Mutating a nanobody against a nucleotidyltransferase domain protein

The target is a polymerase beta nucleotidyltransferase domain-containing protein from Campylobacterota, possibly just one domain of it. The site is a patch of strands and loops, including a proline-rich stretch, with a helix alongside.

Target sequence: MRLQRSEIDIIKSTLHEIIDDAKIFLFGSRTDDTKKGGDIDLFVQTRKSITLKDELKILSRMELRGIGRKIDLIIQTPQTPPQKLFETILKEGILL

Starting nanobody sequence: EVQLVESGGGLVQAGGSLRLSCVASGITISDYWMAWYRQPPGNERDWVATIVGGTTRYADSVKGRFTVSRDNAKNTLYLQMNSLEPEDTATYYCWDFEEQIWGQGTLVTVSS

Folding the sequences together gives this model.
Amino acid sequence: MRLQRSEIDIIKSTLHEIIDDAKIFLFGSRTDDTKKGGDIDLFVQTRKSITLKDELKILSRMELRGIGRKIDLIIQTPQTPPQKLFETILKEGILL
Amino acid sequence: EVQLVESGGGLVQAGGSLRLSCVASGITISDYWMAWYRQPPGNERDWVATIVGGTTRYADSVKGRFTVSRDNAKNTLYLQMNSLEPEDTATYYCWDFEEQIWGQGTLVTVSS
Repeated sequence: MRLQRSEIDIIKSTLHEIIDDAKIFLFGSRTDDTKKGGDIDLFVQTRKSITLKDELKILSRMELRGIGRKIDLIIQTPQTPPQKLFETILKEGILL
Repeated sequence: EVQLVESGGGLVQAGGSLRLSCVASGITISDYWMAWYRQPPGNERDWVATIVGGTTRYADSVKGRFTVSRDNAKNTLYLQMNSLEPEDTATYYCWDFEEQIWGQGTLVTVSS
């Protein structure tokens, strides 16, 4: 799945308004044999504590600013228990 | 230019100890979020330990045997590995959040 440049700009600016140290990875893939309606899968690393309200605010702002696709947002802080998915994203994801 | 360079790997008998070093250049790491990972031969890279500020966390498989620490004067991250087991055989990497970089790795082989 590809992001348009305008979508990348919206994602980066919106995330950095709330999470100013965010490292933002695009992950997941649209394979040629998958179903339509691809979500945008974002993985964010930050030292900051992030509440559910912060996450909802980020998603709401992205929608209002023109992101028409569903965004799945995963956030890792130093206190987040590591998962195998995070390793995969760090190896294969695209840093925005 | 930011770089991380690991060293201190080698061949060690089971039950032995090693201390790995990760020297940073181009940045000052005094309170950085950094981590050690390892990649056993033919396997995926696994998380080992994390340090941020003065807080440390460890994988269950190494807890009590490994200690991560930082020497700010030398700009160096350490991994003290005690009571080594053959299952600890891997290439060990350090990683840095700020620059999103990995070192080149240092090989640890634990013989039975």

Every structure and binding effect described here is computed, not measured. Residues are numbered sequentially along each chain, without an antibody numbering scheme. Each variant is compared with the parent sequence, meaning the best design so far, and a mutation is carried forward only where stated.

Is the W33L variant predicted to bind the target worse?

Result: Yes, far worse. Binder Trp33, in CDR1, lies against target Gln45, Gln76, Thr77 and Pro78. With leucine no reliable complex emerges, probably because the smaller side chain cannot span this patch.

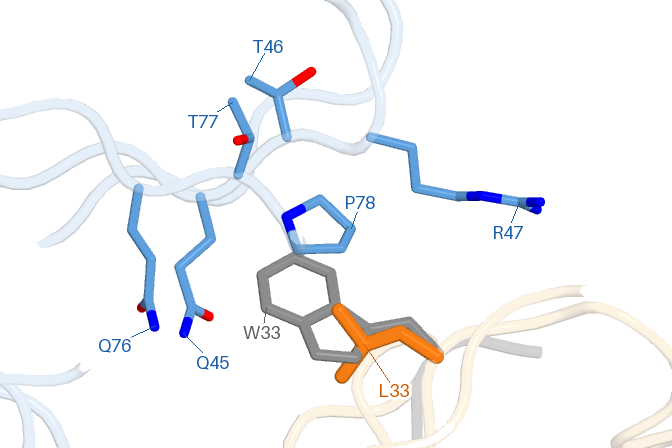
W33L overlaid on the parent pose near target Gln45 and Pro78, with the old side chain gray, the new one orange and target residues blue. Here and below, any dashes link polar atoms that lie close in one sampled model; a bond that most other predictions lack is treated as absent in the text.

Would G54D be expected to help or hurt the interaction?

Result: Help, and G54D enters the parent sequence. Neither glycine nor aspartate at this CDR2 position touches the target steadily, although binder Trp33 gains contact with target Thr46. The benefit may be indirect, perhaps through loop shape.

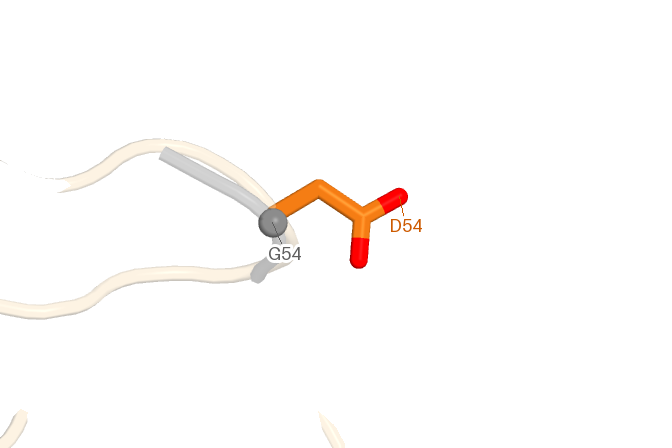
G54D, with no target residue close enough to be drawn.

Can Q100S be regarded as beneficial for predicted engagement of the target?

Result: No, it is strongly detrimental. Binder Gln100, in CDR3, hydrogen bonds to target Gln45 and rests against Lys23, Phe25 and Leu95. Serine is presumably too short to do the same, and the nanobody's placement becomes uncertain.

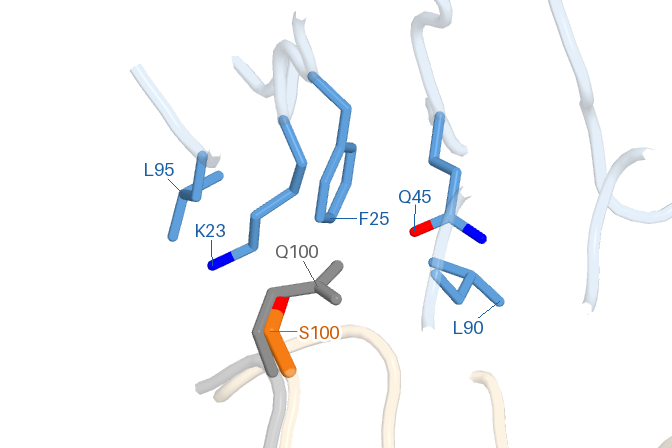
Q100S near target Lys23, Phe25 and Gln45.

If I introduce W33Y, does predicted binding go down?

Result: Yes, it drops sharply. Binder Trp33 bridges two target segments, Gln45 to Arg47 and Gln76 to Pro78. Tyrosine yields no dependable pose, suggesting that one ring and a hydroxyl cannot replace the broader indole.

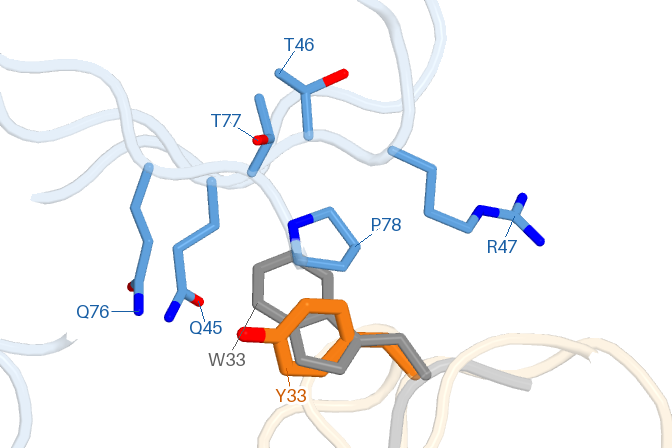
W33Y overlaid on the parent pose near target Gln45, Arg47 and Pro78.

Consider R57N. Does it raise, lower or preserve modelled binding?

Result: It lowers it greatly. Binder Arg57, in CDR2, leans on target Gln79, while the asparagine variant has no settled position on the target. A short amide may lack the reach and carbon surface of arginine.

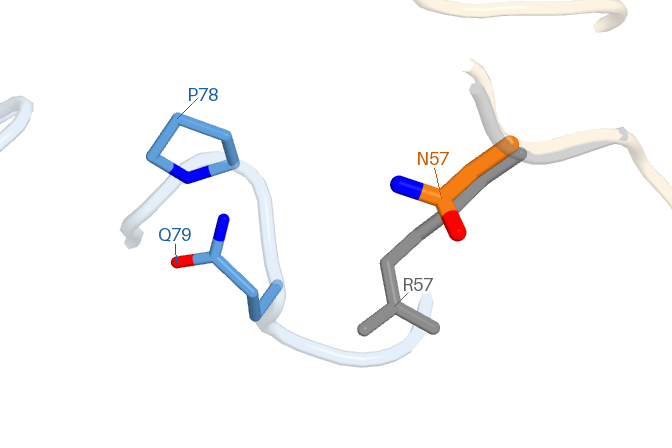
R57N near target Pro78 and Gln79.

Which label fits the predicted effect of R57Q: beneficial, detrimental or neutral?

Result: Detrimental, by a wide margin. Glutamine is longer than asparagine, yet it too gives no credible complex in place of the arginine that meets target Gln79. Extra length in a polar side chain seems insufficient.

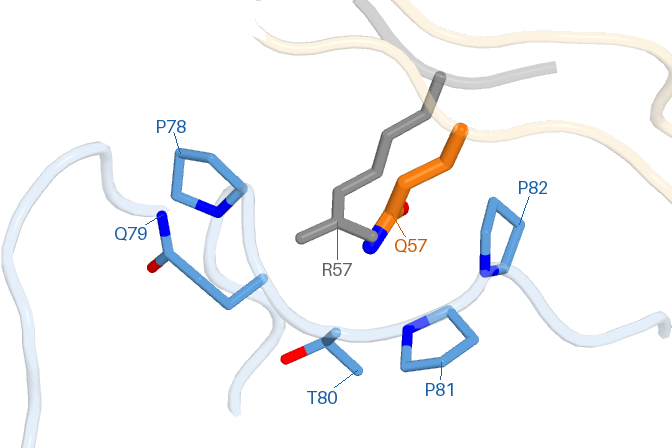
R57Q beside the target loop from Pro78 to Pro82.

Is the F97Y variant expected to bind the target worse?

Result: Yes, much worse. Binder Phe97, in CDR3, nestles among target Lys23, Gln45, Thr46 and Arg47. Tyrosine adds only a hydroxyl but leaves the docking uncertain, perhaps because that group finds no room or no hydrogen-bond partner.

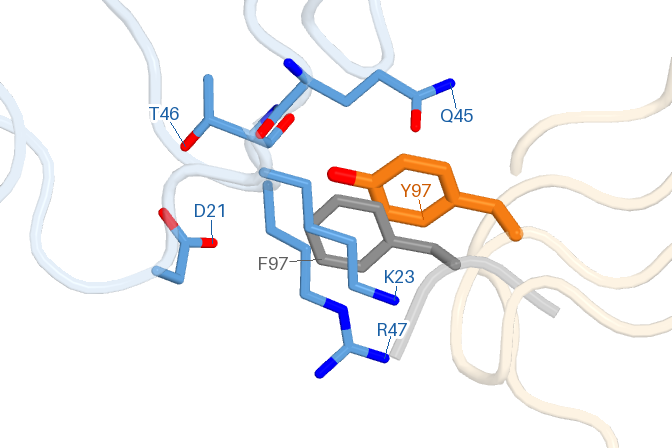
F97Y near target Lys23, Gln45 and Arg47.

Would Y32R help or hurt the modelled interaction?

Result: Help, and Y32R joins G54D in the parent sequence. Binder Tyr32, in CDR1, has no steady target contact, and arginine only grazes target Arg47. Elsewhere, binder Asp31 gains a backbone hydrogen bond to target Arg47, and framework Arg45 gains a salt bridge with target Glu87. These indirect changes may explain the improvement.

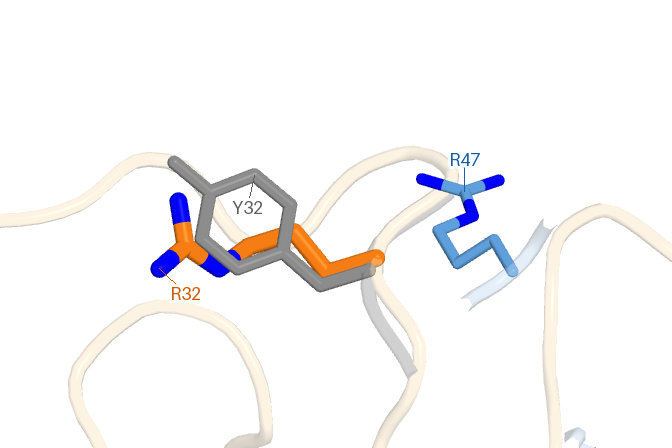
Y32R near target Arg47.

Can F97I be considered beneficial for computed binding?

Result: No, it is highly detrimental. No trustworthy pose remains once isoleucine replaces the ring that meets target Lys23 and Gln45 to Arg47. Both side chains are hydrophobic, so the flat shape of phenylalanine probably matters.

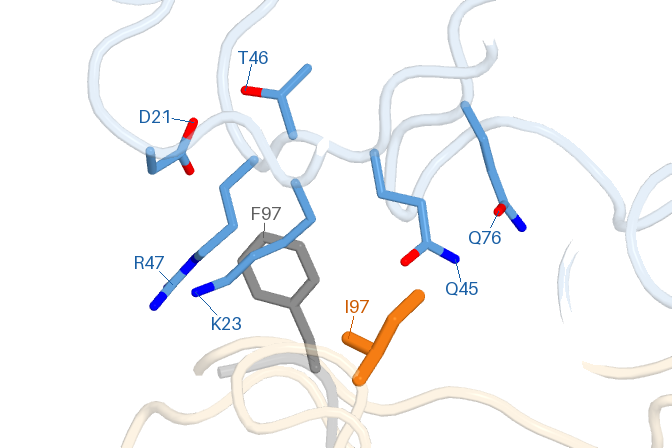
F97I overlaid on the parent pose near target Lys23, Gln45 and Arg47.

If I introduce Q100D, does modelled binding go down?

Result: Yes, it falls steeply. Binder Asp100 forms a salt bridge with target Lys23 but gives up glutamine's contact with Phe25 and hydrogen bond to Gln45. Binder Trp33 trades target Gln45 for Arg47, and binder Tyr37 and Arg45 lose their respective packing and salt bridge with target Glu87. The new charge pair apparently cannot repay these losses.

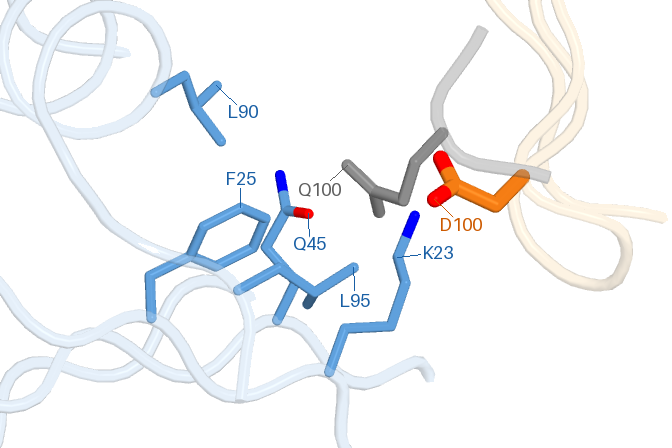
Q100D near target Lys23, Phe25 and Gln45.

Consider W33F. Does it raise, lower or preserve predicted binding?

Result: It lowers it severely. Binder Trp33 covers target Gln45, Thr46 and Gln76 to Pro78, whereas phenylalanine gives no convincing complex. Taken with leucine and tyrosine, this points to a need for the whole indole.

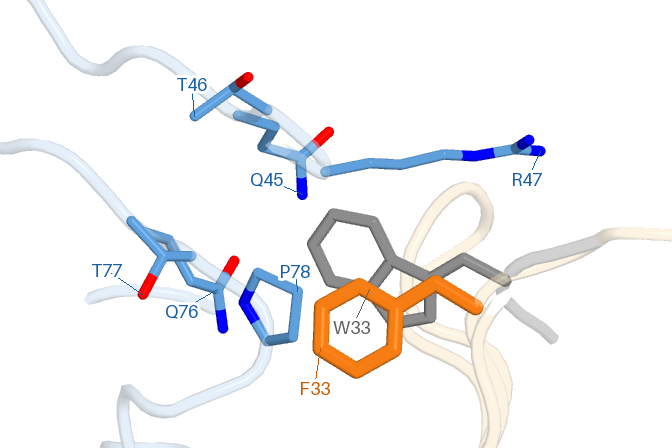
W33F near target Gln45, Gln76 and Pro78.

Is R57L best labelled beneficial, detrimental or neutral for predicted binding?

Result: Beneficial, and R57L is carried forward with Y32R and G54D. Where arginine meets target Gln79, leucine lies on Thr80 and Pro81. Binder Trp47 also reaches target Pro81, binder Trp33 adds target Arg47, and binder Arg45 packs against target Glu87. A compact nonpolar side chain plausibly suits the proline ring and threonine methyl group.

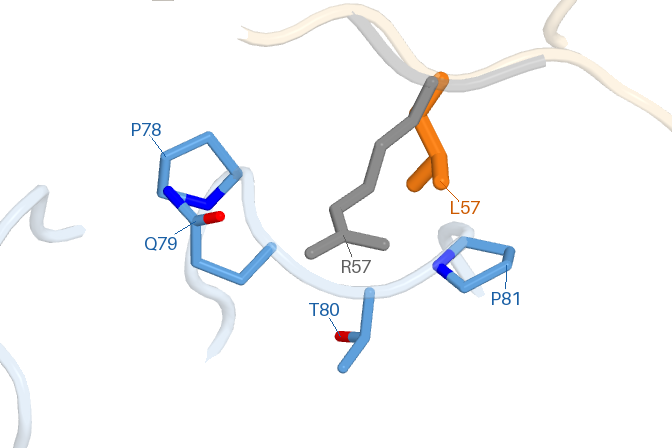
R57L near target Gln79, Thr80 and Pro81.

Is the Q100Y variant predicted to bind worse?

Result: Yes, far worse. Binder Gln100 fits against target Lys23 and Phe25 while hydrogen bonding to Gln45, and tyrosine leaves the complex poorly defined. Since serine and aspartate also do badly, both glutamine's length and its amide seem important.

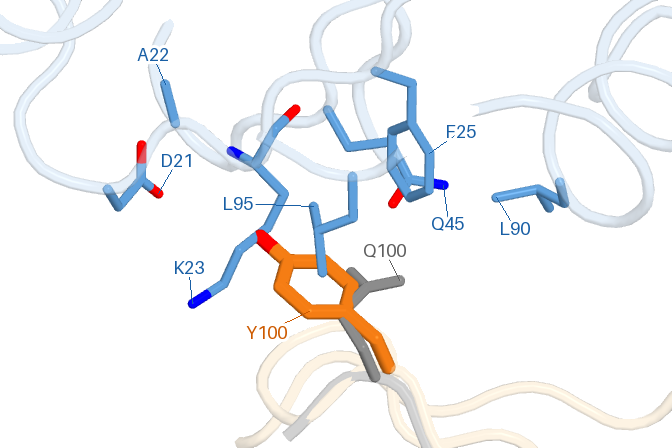
Q100Y overlaid on the parent pose near target Lys23, Phe25 and Gln45.

Would F97R help or hurt the computed interaction?

Result: Hurt, badly. Binder Phe97 now touches target Asp21 as well as Lys23 and Gln45 to Arg47, and arginine produces no reliable docking. It lacks the phenyl ring this spot appears to prefer, and target Lys23 and Arg47 may repel its charge.

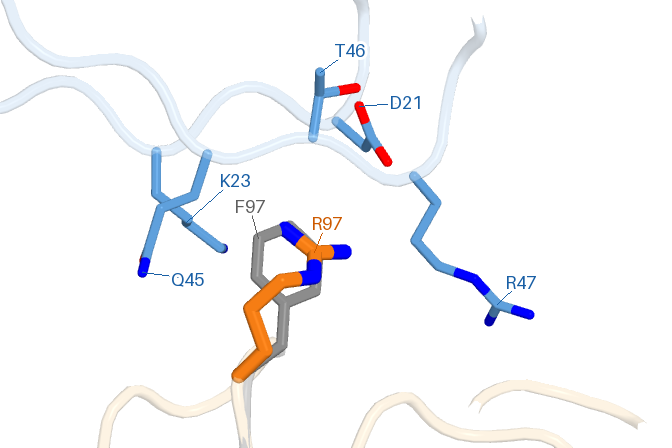
F97R overlaid on the parent pose near target Asp21, Lys23 and Arg47.

Can D31L be regarded as beneficial for modelled engagement of the target?

Result: No, it is very detrimental. This CDR1 position keeps its backbone hydrogen bond to target Arg47, but binder Arg45, Trp47 and Leu57 lose packing against target Glu87, Pro81 and Thr80, respectively. The local contact does not explain the drop, though aspartate's negative charge may complement target Arg47.

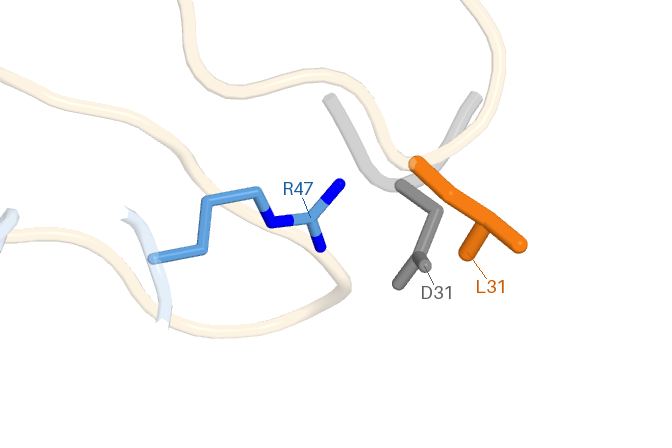
D31L near target Arg47.

If I introduce L57Y, is binding expected to go down?

Result: Yes, it drops. Tyrosine contacts target Pro78 and Gln79 instead of Thr80 and Pro81. Binder Trp47 also loses target Pro81, although binder Gln100 gains target Leu95. The larger ring seems to fit this loop less well than leucine.

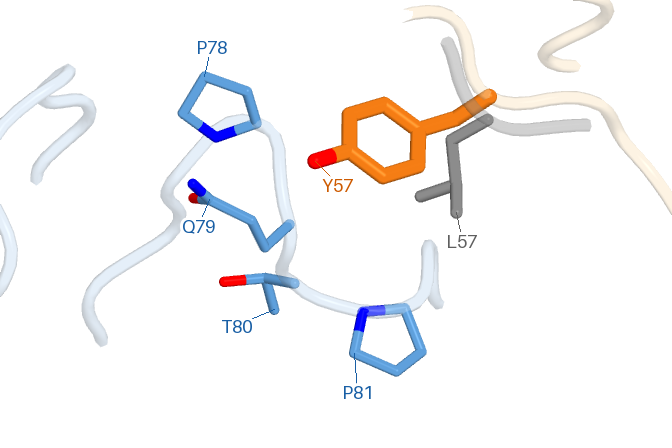
L57Y beside the target loop from Pro78 to Pro81.

Consider V52M. Does it raise, lower or preserve computed binding?

Result: It lowers it greatly. Binder Val52, in CDR2, touches target Pro78, and methionine reaches Arg47 as well. Binder Asp31 loses its backbone hydrogen bond to that arginine, and binder Tyr37 replaces Arg45 in packing against target Glu87. The longer side chain may crowd target Arg47, so an added contact need not be a gain.

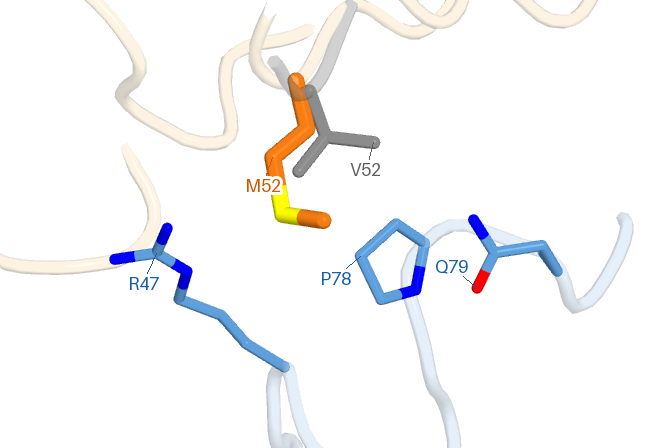
V52M near target Arg47, Pro78 and Gln79.

Which label suits the predicted effect of T50I: beneficial, detrimental or neutral?

Result: Detrimental, and strongly so. Binder Thr50, in CDR2, only brushes target Pro78, yet isoleucine leaves no dependable pose. So slight a contact does not explain the loss.

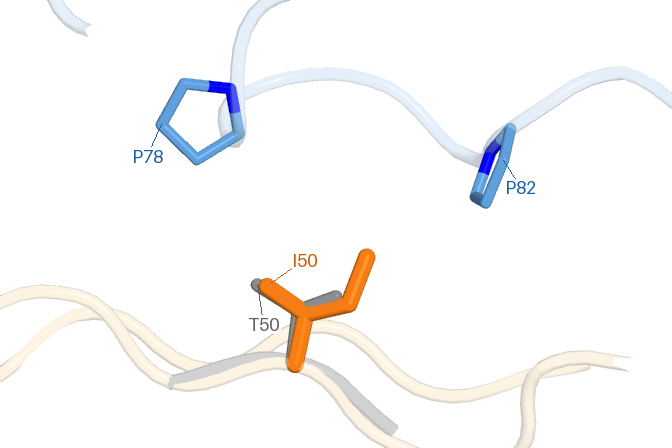
T50I overlaid on the parent pose near target Pro78 and Pro82.

Is the L57D variant expected to bind the target worse?

Result: Yes, much worse. Binder Leu57 covers target Thr80 and Pro81, while aspartate leaves the nanobody's placement unresolved. Burying a charge there is probably costly, in keeping with the poor showing of polar asparagine and glutamine.

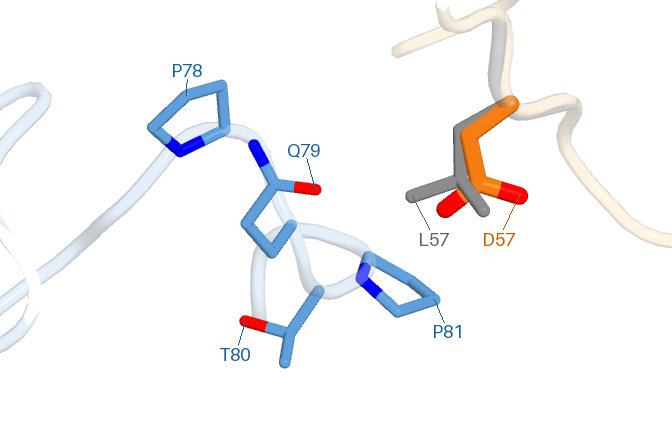
L57D overlaid on the parent pose near target Thr80 and Pro81.

The best design overall is Y32R+G54D+R57L. It is predicted to bind far better than the starting nanobody, and its interface is modelled with confidence.

Final sequence: EVQLVESGGGLVQAGGSLRLSCVASGITISDRWMAWYRQPPGNERDWVATIVGDTTLYADSVKGRFTVSRDNAKNTLYLQMNSLEPEDTATYYCWDFEEQIWGQGTLVTVSS

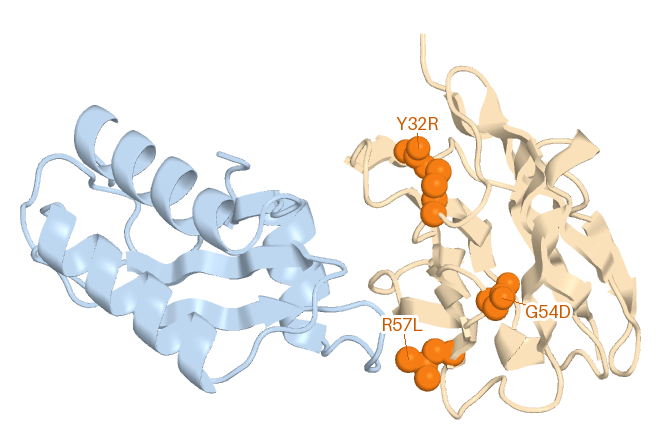
The final complex, with the target pale blue, the binder pale orange and the Y32R+G54D+R57L side chains as orange spheres.

The predictions favor a binder built around three residues that all meet target Gln45. Trp33 supplies a broad indole that extends to target Gln76 through Pro78, Phe97 sets an unsubstituted ring among target Lys23, Thr46 and Arg47, and Gln100 offers a hydrogen-bonding amide beside target Phe25. Every replacement tried at these positions, however conservative, is predicted to weaken binding greatly.

Along the target's proline-rich loop, the predictions favor nonpolar packing from binder Leu57, Val52 and Trp47, with threonine kept at position 50. They also favor binder Asp31 next to target Arg47, along with binder Arg32 and Asp54, which seem to act indirectly, and the best design pairs binder Arg45 with target Glu87. They argue against amides, aspartate or tyrosine at binder position 57, leucine at 31, and added bulk at 50 or 52.